Substitutions in a minibinder against CsgF

The target is the curli production assembly/transport component CsgF from Alphaproteobacteria.

Target sequence: MKPVLTALVMMLGCTHAALSQSAIVQGGGQQLLESYVAYIGDMDLYNSSGQRLTQPWQIIRQDRANYHRFRIRHDGDESDSFFASADNRAVMEDMLRRGQISNGAARDIVNGDVFIEVEIYGQGGRGTSVYVTTYR

Starting binder sequence: NPKLERYRNRRDNASLFSDAEKKQDYRQLKRDIFRTIGAIYESGKITKGEFRALRKEVKYSKASFADLIEIFKDYLEFLNSQ

The two are predicted to dock like this:
């Protein structure tokens, strides 16, 4: 076990008490509302009819429906409040279209067995876009 | 690190910013810490279990903006130390 990892854990436990993109300061536009990590497992890759999902937005939506509606949760799944709403899940495709996902991240999601991070942006609690990255 | 210096500057000039801007800064700082933990995981320096645990600690942390800045610094140093 590396002593540097132990120091990181102790630093987190001792503090109650902090990207080169220009997203640090927002002047009144889109705001980060929430982010979460989920694990894309086998149950996220199929819809309730047993059909293999082939689009990233379908799989991301299925993961949140599994988590919130069906209580099918993988190790590494975080909770979120935004996609607890079925109405918000229903517009996942539009939110991803307004946001961003790389071609590599899209392939990772369709293949499954991958962590995803979803960042939800909007204004006044109304979500408009999601930005998605993957971690293998 | 330019982001680290920018957060320090915003901490030191907090009186210039609205409560809404400070709240966004806090969320954005956590987001940058999350991305750094992701990079540490991608580099192979921590396990899946450790990645999950560190994410949870930051997500539910009630640490101050100033303390999160120091956490960000520590994770950046860990990412770059090997």
């Amino acid at each position: 076990m590396k002593p540097v990892l132990t120091a990181l854990v102790m630093m987190l436990g001792c503090t109650h008490a902090a990207l080169s993109q220009s997203a640090i300061v927002q002047g009144g536009g889109q705001q980060l509302l929430e982010s979460y990590v989920a694990y894309i497992g086998d149950m996220d890759l199929y819809n309730s009819s047993g059909q293999r999902l082939t689009q990233p937005w379908q799989i991301i939506r299925q993961d949140r429906a599994n988590y919130h509606r069906f209580r099918i949760r993988h190790d590494g799944d975080e909770s979120d409040s935004f996609f607890a709403s079925a109405d918000n899940r229903a517009v996942m495709e539009d939110m991803l279209r307004r946001g961003q996902i790389s071609n590599g991240a899209a392939r990772d999601i369709v293949n499954g067995d991958v962590f995803i991070e979803v960042e939800i942006y909007g204004q006044g609690g109304r979500g408009t876009s999601v930005y998605v990255t993957t971690y293998r | 690190n330019p982001k680290l210096e920018r957060y320090r500057n915003r901490r030191d000039n907090a009186s210039l910013f609205s409560d809404a801007e400070k709240k966004q800064d806090y969320r954005q700082l956590k987001r940058d810490i999350f991305r750094t933990i992701g990079a540490i995981y991608e580099s192979g320096k921590i396990t899946k279990g450790e990645f999950r645990a560190l994410r949870k600690e930051v997500k539910y942390s009630k640490a101050s903006f100033a303390d999160l800045i120091e956490i960000f610094k520590d994770y950046l140093e860990f990412l770059n130390s090997q």

All structures and binding effects here are computed, not measured, and may be mistaken.

Variant 1. L29M replaces a leucine in binder helix 2 that has no lasting contact with the target. The variant shows reduced predicted binding, so the starting design remains the incumbent. No reliable bound arrangement emerges. Lost contacts cannot explain this, though leucine may support the binder's own fold better than flexible methionine.

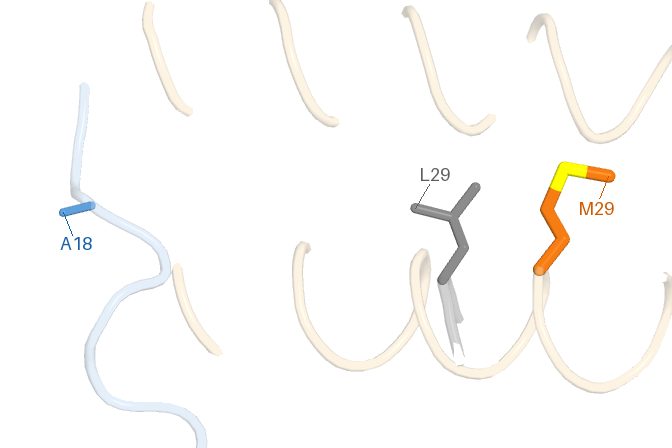
L29M near target Ala18, with the old side chain in gray, the new one in orange and the target in blue. The close-ups each come from a single predicted structure, whose polar contacts are dashed; some don't hold up in repeat predictions, and the text doesn't count them.

Variant 2. R31P changes a helix 2 arginine that lies against target Leu32 and forms a salt bridge with target Glu119. Against the incumbent, its predicted binding is judged far worse. The binder has no well-defined placement, probably because proline both removes these contacts and disrupts the helix's backbone hydrogen bonding.

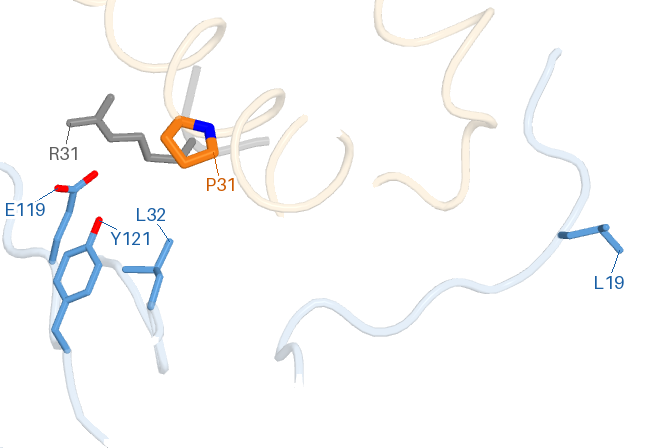
R31P with target Leu19, Leu32, Glu119 and Tyr121.

Variant 3. K3P alters a lysine near the start of helix 1 that only grazes target Ser20 and Ile24. Incorporating it is expected to reduce affinity, and the complex becomes uncertain. With so little contact to lose, the cost may come from proline restricting the local backbone.

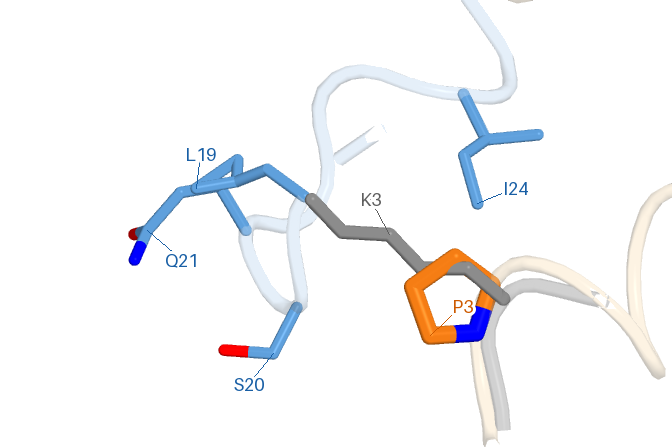
K3P overlaid on the incumbent's pose, beside target Ser20, Gln21 and Ile24.

Variant 4. F34Y adds a hydroxyl to a helix 2 ring in marginal contact with target Ser35, Glu117 and Tyr135. The variant shows greatly reduced binding in the prediction, with no dependable docking. The hydroxyl may lack room, or be buried without a hydrogen-bond partner.

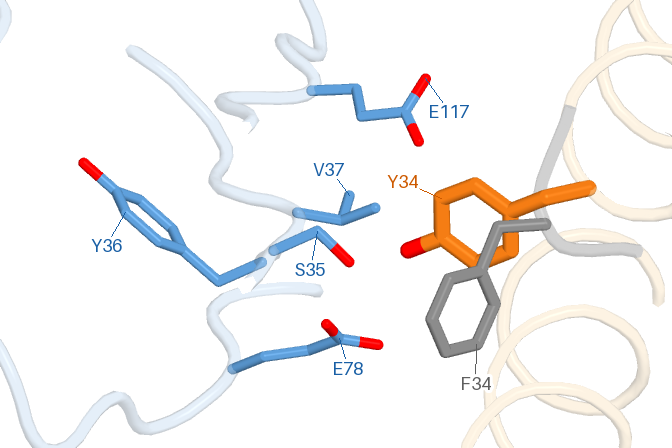
F34Y with target Ser35, Val37, Glu78 and Glu117.

Variant 5. R27K replaces a helix 2 arginine that rests on target Leu32 and hydrogen-bonds to its backbone. Its modelled binding is judged better, and it becomes the incumbent. Lys27 bonds to the backbone of target Leu33 instead, and the binder shifts so that its Arg52 meets target Phe115. Lysine keeps the positive charge in a smaller group, which may fit the backbone of this target strand more easily.

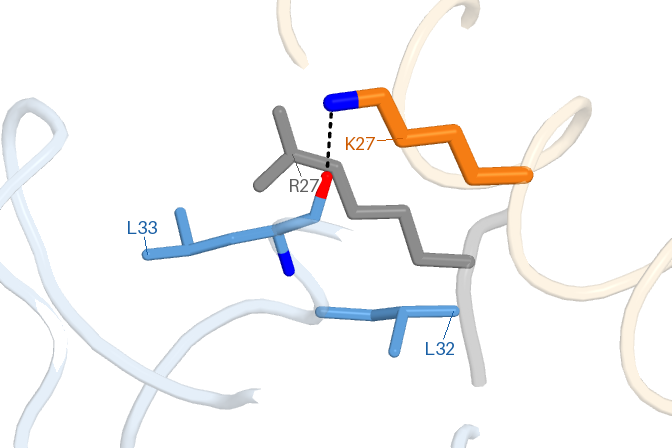
R27K beside target Leu32 and Leu33.

Variant 6. K48I changes a helix 3 lysine that leans on target Phe115. Incorporating it is predicted to boost affinity, and it is carried forward with R27K. Ile48 keeps the contact, and a branched hydrocarbon probably suits the aromatic ring better than a charged chain does. As the binder resettles, its Arg31, Tyr41 and Arg52 gain hydrogen bonds to target Tyr121, the Arg136 backbone and the Gly76 backbone, respectively. Binder Arg31 and Arg35 give up their respective salt bridges to target Glu119 and Glu117, and binder Gln28 draws back from target Leu32.

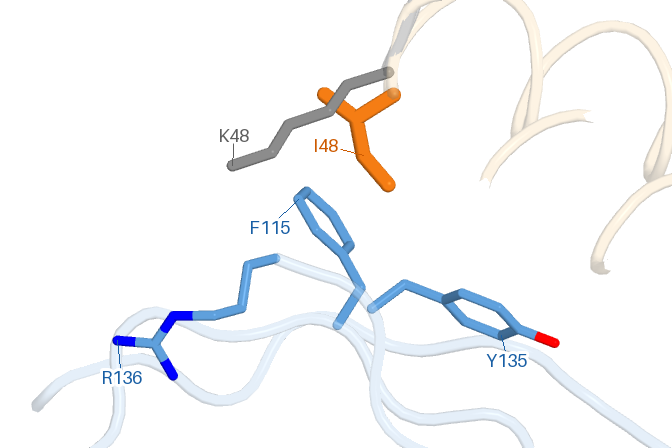
K48I with target Phe115, Tyr135 and Arg136, the previous binder overlaid on the new pose.

Variant 7. Y41M replaces a helix 2 tyrosine that sits against target Tyr135 and hydrogen-bonds to the backbone of target Arg136. The variant shows reduced computed binding and is set aside. Met41 still reaches Tyr135 but loses the hydrogen bond, while binder Arg31 trades its bond to target Tyr121 for a salt bridge with Glu119. The missing ring and hydroxyl are the likely cost.

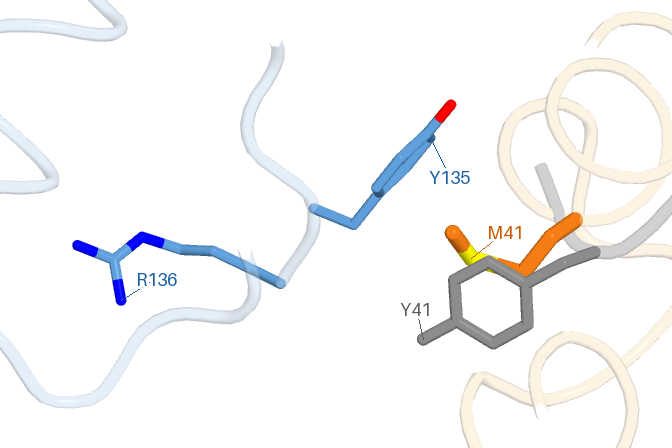
Y41M beside target Tyr135 and Arg136.

Variant 8. R52W/Y60N changes two helix 3 residues. Arg52 hydrogen-bonds to the target backbone at Asp75 and Gly76, pairs with target Asp77 and touches Phe115; binder Tyr60 only brushes target Glu78 and Ser79. Compared with the incumbent, predicted binding is judged worse. Trp52 lies against Asp75, Gly76 and Phe115 without the polar bonds, and Asn60 makes no persistent contact. Binder Tyr41 gains packing against target Arg136, but binder Arg55 loses target Ser35 and Tyr36. The acidic loop plausibly prefers arginine, although the two substitutions are not separated.

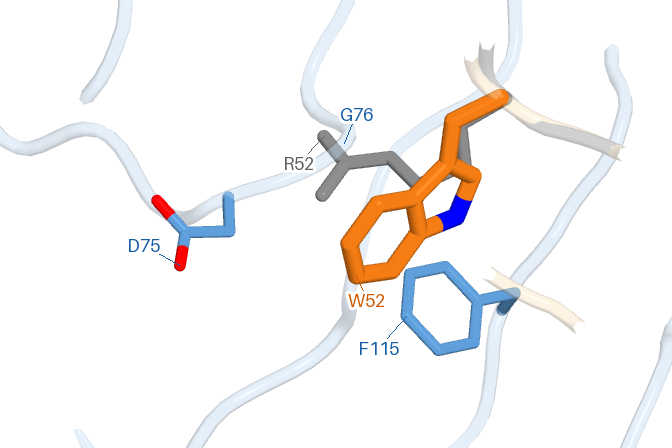
R52W with target Asp75, Gly76 and Phe115, the incumbent overlaid on the new pose.

Variant 9. R31W replaces the helix 2 arginine that now contacts target Leu32 and Glu119 and hydrogen-bonds to Tyr121. Incorporating it is expected to reduce affinity sharply. No clear binding mode remains. Tryptophan is far more compatible with a helix than proline, so the two results together suggest that arginine's slender shape and charged tip matter in their own right.

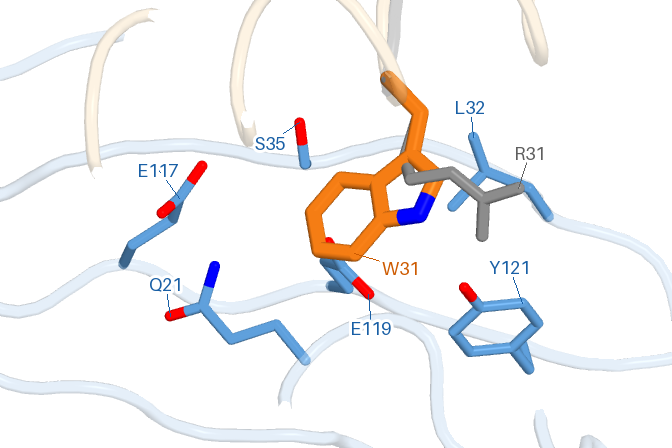
R31W overlaid on the incumbent's pose, among target Leu32, Glu117, Glu119 and Tyr121.

Variant 10. R55Y changes a helix 3 arginine that bridges target Glu78 and Glu117, hydrogen-bonds to the side chain and backbone of Ser35, and lies along Tyr36 and Val37. The variant shows much weaker predicted binding and cannot be placed with confidence. A neutral, rigid ring presumably cannot stand in for a cation between two carboxylates.

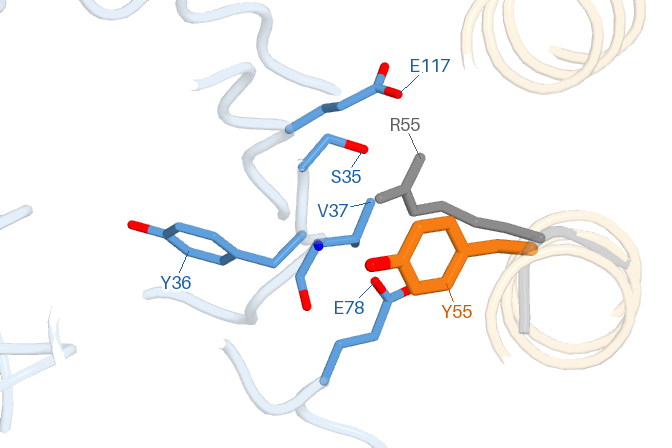
R55Y overlaid on the incumbent's pose, with target Ser35, Tyr36, Val37, Glu78 and Glu117.

Variant 11. R35T shortens a helix 2 residue that forms a salt bridge with target Glu119. Its computed binding is judged about equivalent, and the incumbent stays. Thr35 has no regular target partner, but binder Arg31 leaves target Tyr121 and pairs with Glu119, which may make up for the loss.

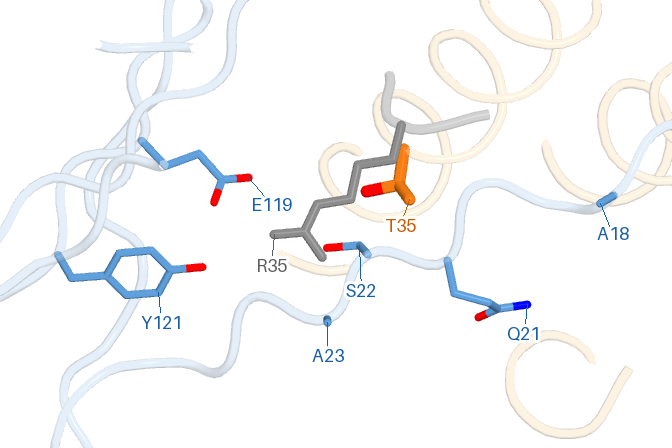
R35T with target Gln21, Glu119 and Tyr121.

Variant 12. S43T adds a methyl group to a helix 2 serine with no sustained target contact. Incorporating it is predicted to leave affinity about the same, and it is not kept. Thr43 is equally uninvolved, which probably explains the tolerance. The binder shifts and its Glu42 loses touch with target Tyr135, at no apparent cost.

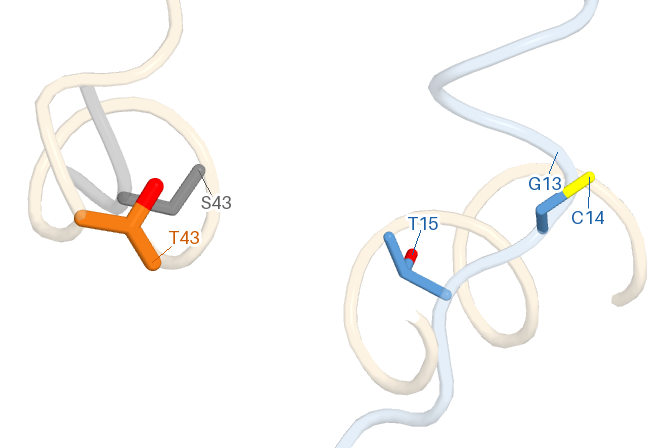
S43T near target Gly13, Cys14 and Thr15.

Variant 13. I48Y/Y75L alters the helix 3 isoleucine on target Phe115 and a helix 4 tyrosine on target Leu8. The variant shows a large drop in predicted binding, and its position on the target is unresolved. Tyr48 may be too bulky beside Phe115, or Leu75 may leave a packing gap; either or both could be responsible.

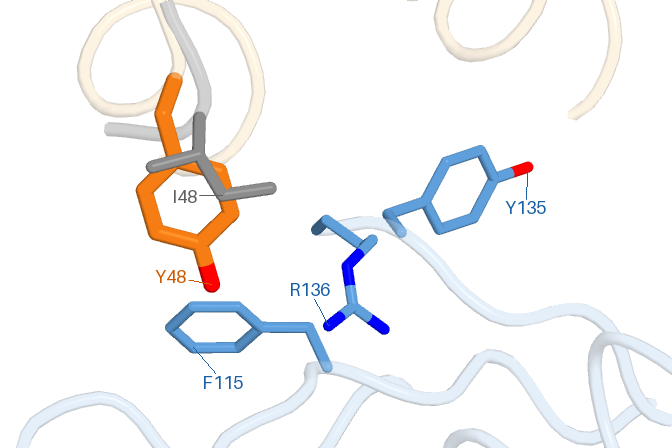
I48Y overlaid on the incumbent's pose, with target Phe115, Tyr135 and Arg136.

Variant 14. K45M/R55K changes a binder loop lysine with no stable target contact, along with the arginine between target Glu78 and Glu117. Against the incumbent, modelled binding is judged far worse. No convincing complex forms. Lys55 retains the charge but lacks arginine's reach and spread of hydrogen-bond donors. A need for arginine would also fit R55Y, though K45M may contribute here.

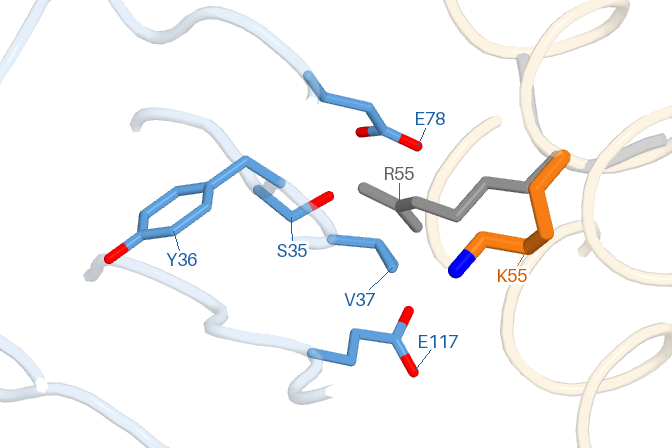
R55K overlaid on the incumbent's pose, with target Ser35, Glu78 and Glu117.

Variant 15. Q24I/A39F makes two substitutions in helix 2. Gln24 touches target Gln31 and hydrogen-bonds to the backbone of target Leu32, whereas binder Ala39 has no consistent partner. Incorporating the pair is expected to reduce affinity greatly, and the bound geometry is uncertain. Isoleucine cannot make glutamine's side-chain hydrogen bond and phenylalanine may crowd its surroundings, but their effects cannot be told apart.

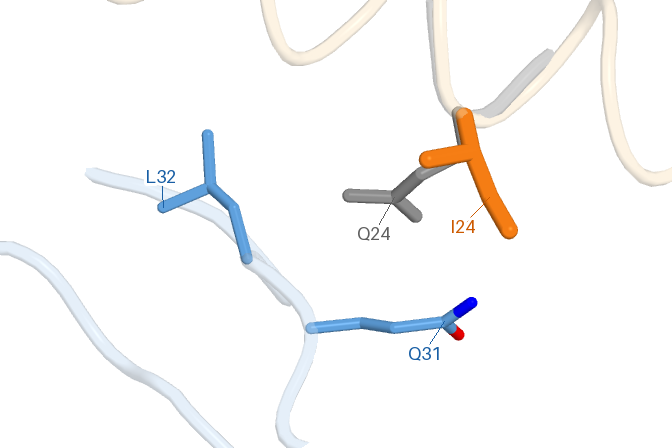
Q24I overlaid on the incumbent's pose, beside target Gln31 and Leu32.

Variant 16. E57D shortens a helix 3 glutamate that has no lasting target contact in the incumbent. The variant shows essentially unchanged predicted binding and is not adopted. Asp57 also stays unengaged, while a shift lets binder Arg31 pair with target Glu119. Keeping the same charge outside the main contacts probably disturbs little.

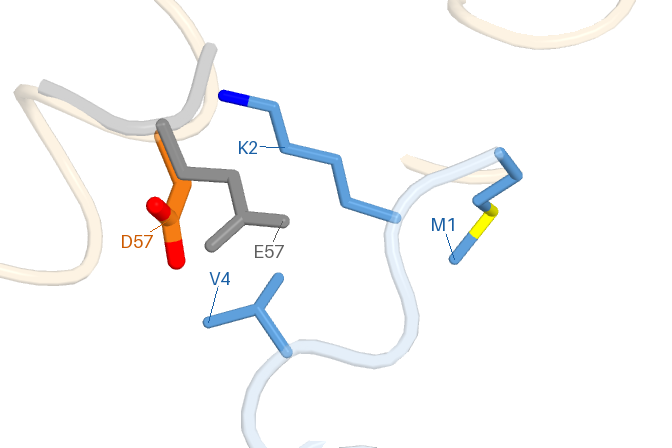
E57D near target Met1, Lys2 and Val4.

Variant 17. Y41W replaces the helix 2 tyrosine that meets target Tyr135 and bonds to the Arg136 backbone. Its predicted binding is judged far worse than the incumbent's, with no trustworthy placement. Taken with Y41M, this suggests that hydrophobic bulk is insufficient and that the site favors tyrosine's particular shape and hydroxyl.

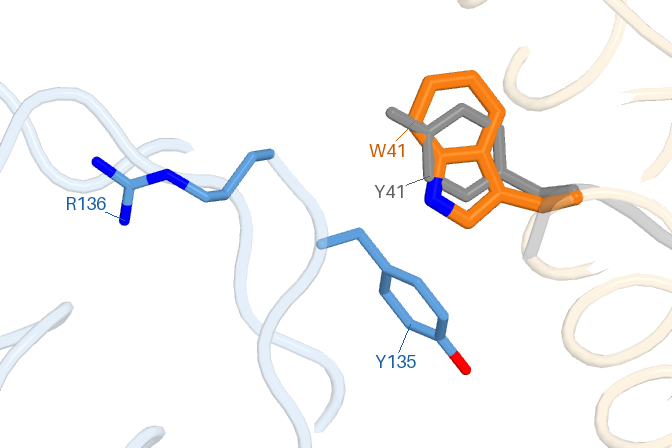
Y41W overlaid on the incumbent's pose, beside target Tyr135 and Arg136.

Variant 18. R6Y/Q28L changes a helix 1 arginine that now lacks a stable target contact and a helix 2 glutamine that only skims target Leu32. Incorporating both is predicted to boost affinity greatly, making this the incumbent. Tyr6 just brushes target Gln26, while Leu28 settles against Leu32, joined by binder Gln24 and Lys27 as the pose adjusts. Fuller burial of that target leucine is the likeliest explanation, although neither substitution is tested alone.

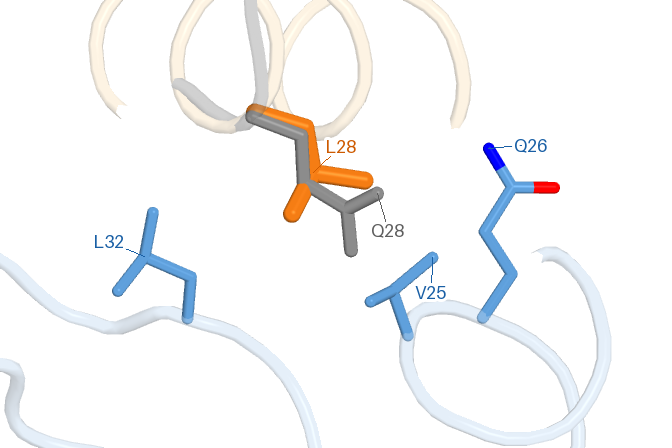
Q28L with target Val25, Gln26 and Leu32, the previous binder overlaid on the new pose.

The best design of the series carries R6Y/R27K/Q28L/K48I. Its predicted binding is far better than that of the start, and its interface is modelled with confidence.

Final binder sequence: NPKLEYYRNRRDNASLFSDAEKKQDYKLLKRDIFRTIGAIYESGKITIGEFRALRKEVKYSKASFADLIEIFKDYLEFLNSQ

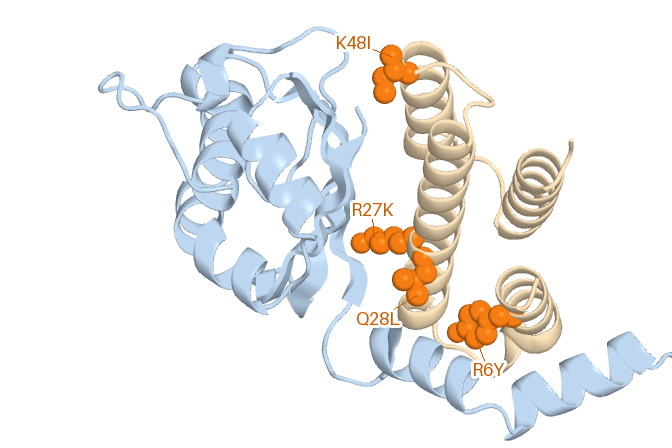
The whole final complex, with the target in pale blue, the binder in pale orange and side chains that differ from the start as orange spheres.

The predictions favor a binder whose helices 2 and 3 combine positive charge with closely fitted hydrophobic packing. On helix 3, they favor arginine at position 55 to link target Ser35, Glu78 and Glu117. Binder Arg52 and Lys59 add hydrogen bonds along the target's acidic loop from Asp75 to Ser79. Isoleucine is preferred to lysine at position 48, against target Phe115, and binder Phe51 covers target Val37 and Tyr135. Positions 51 and 59 are never varied, so their roles rest on modelled contacts alone.

On helix 2, the favored arrangement surrounds target Leu32 with binder Gln24, Lys27, Leu28 and Arg31. The lysine also bonds to the target backbone at Leu33, and the arginine reaches target Glu119 and Tyr121. Position 34 prefers phenylalanine to tyrosine, while position 41 prefers tyrosine for its fit to target Tyr135 and Arg136.

The predictions disfavor proline at binder positions 3 and 31, methionine at 29, aromatic replacements for Arg31 or Arg55, and methionine or tryptophan at 41. Paired substitutions also cast doubt on Ile24, Tyr48, Trp52 and Lys55 in the binder, as well as on the changes that accompany them. Positions 35, 43 and 57 accept the substitutions tried with little change in predicted binding, and appear to offer the most freedom.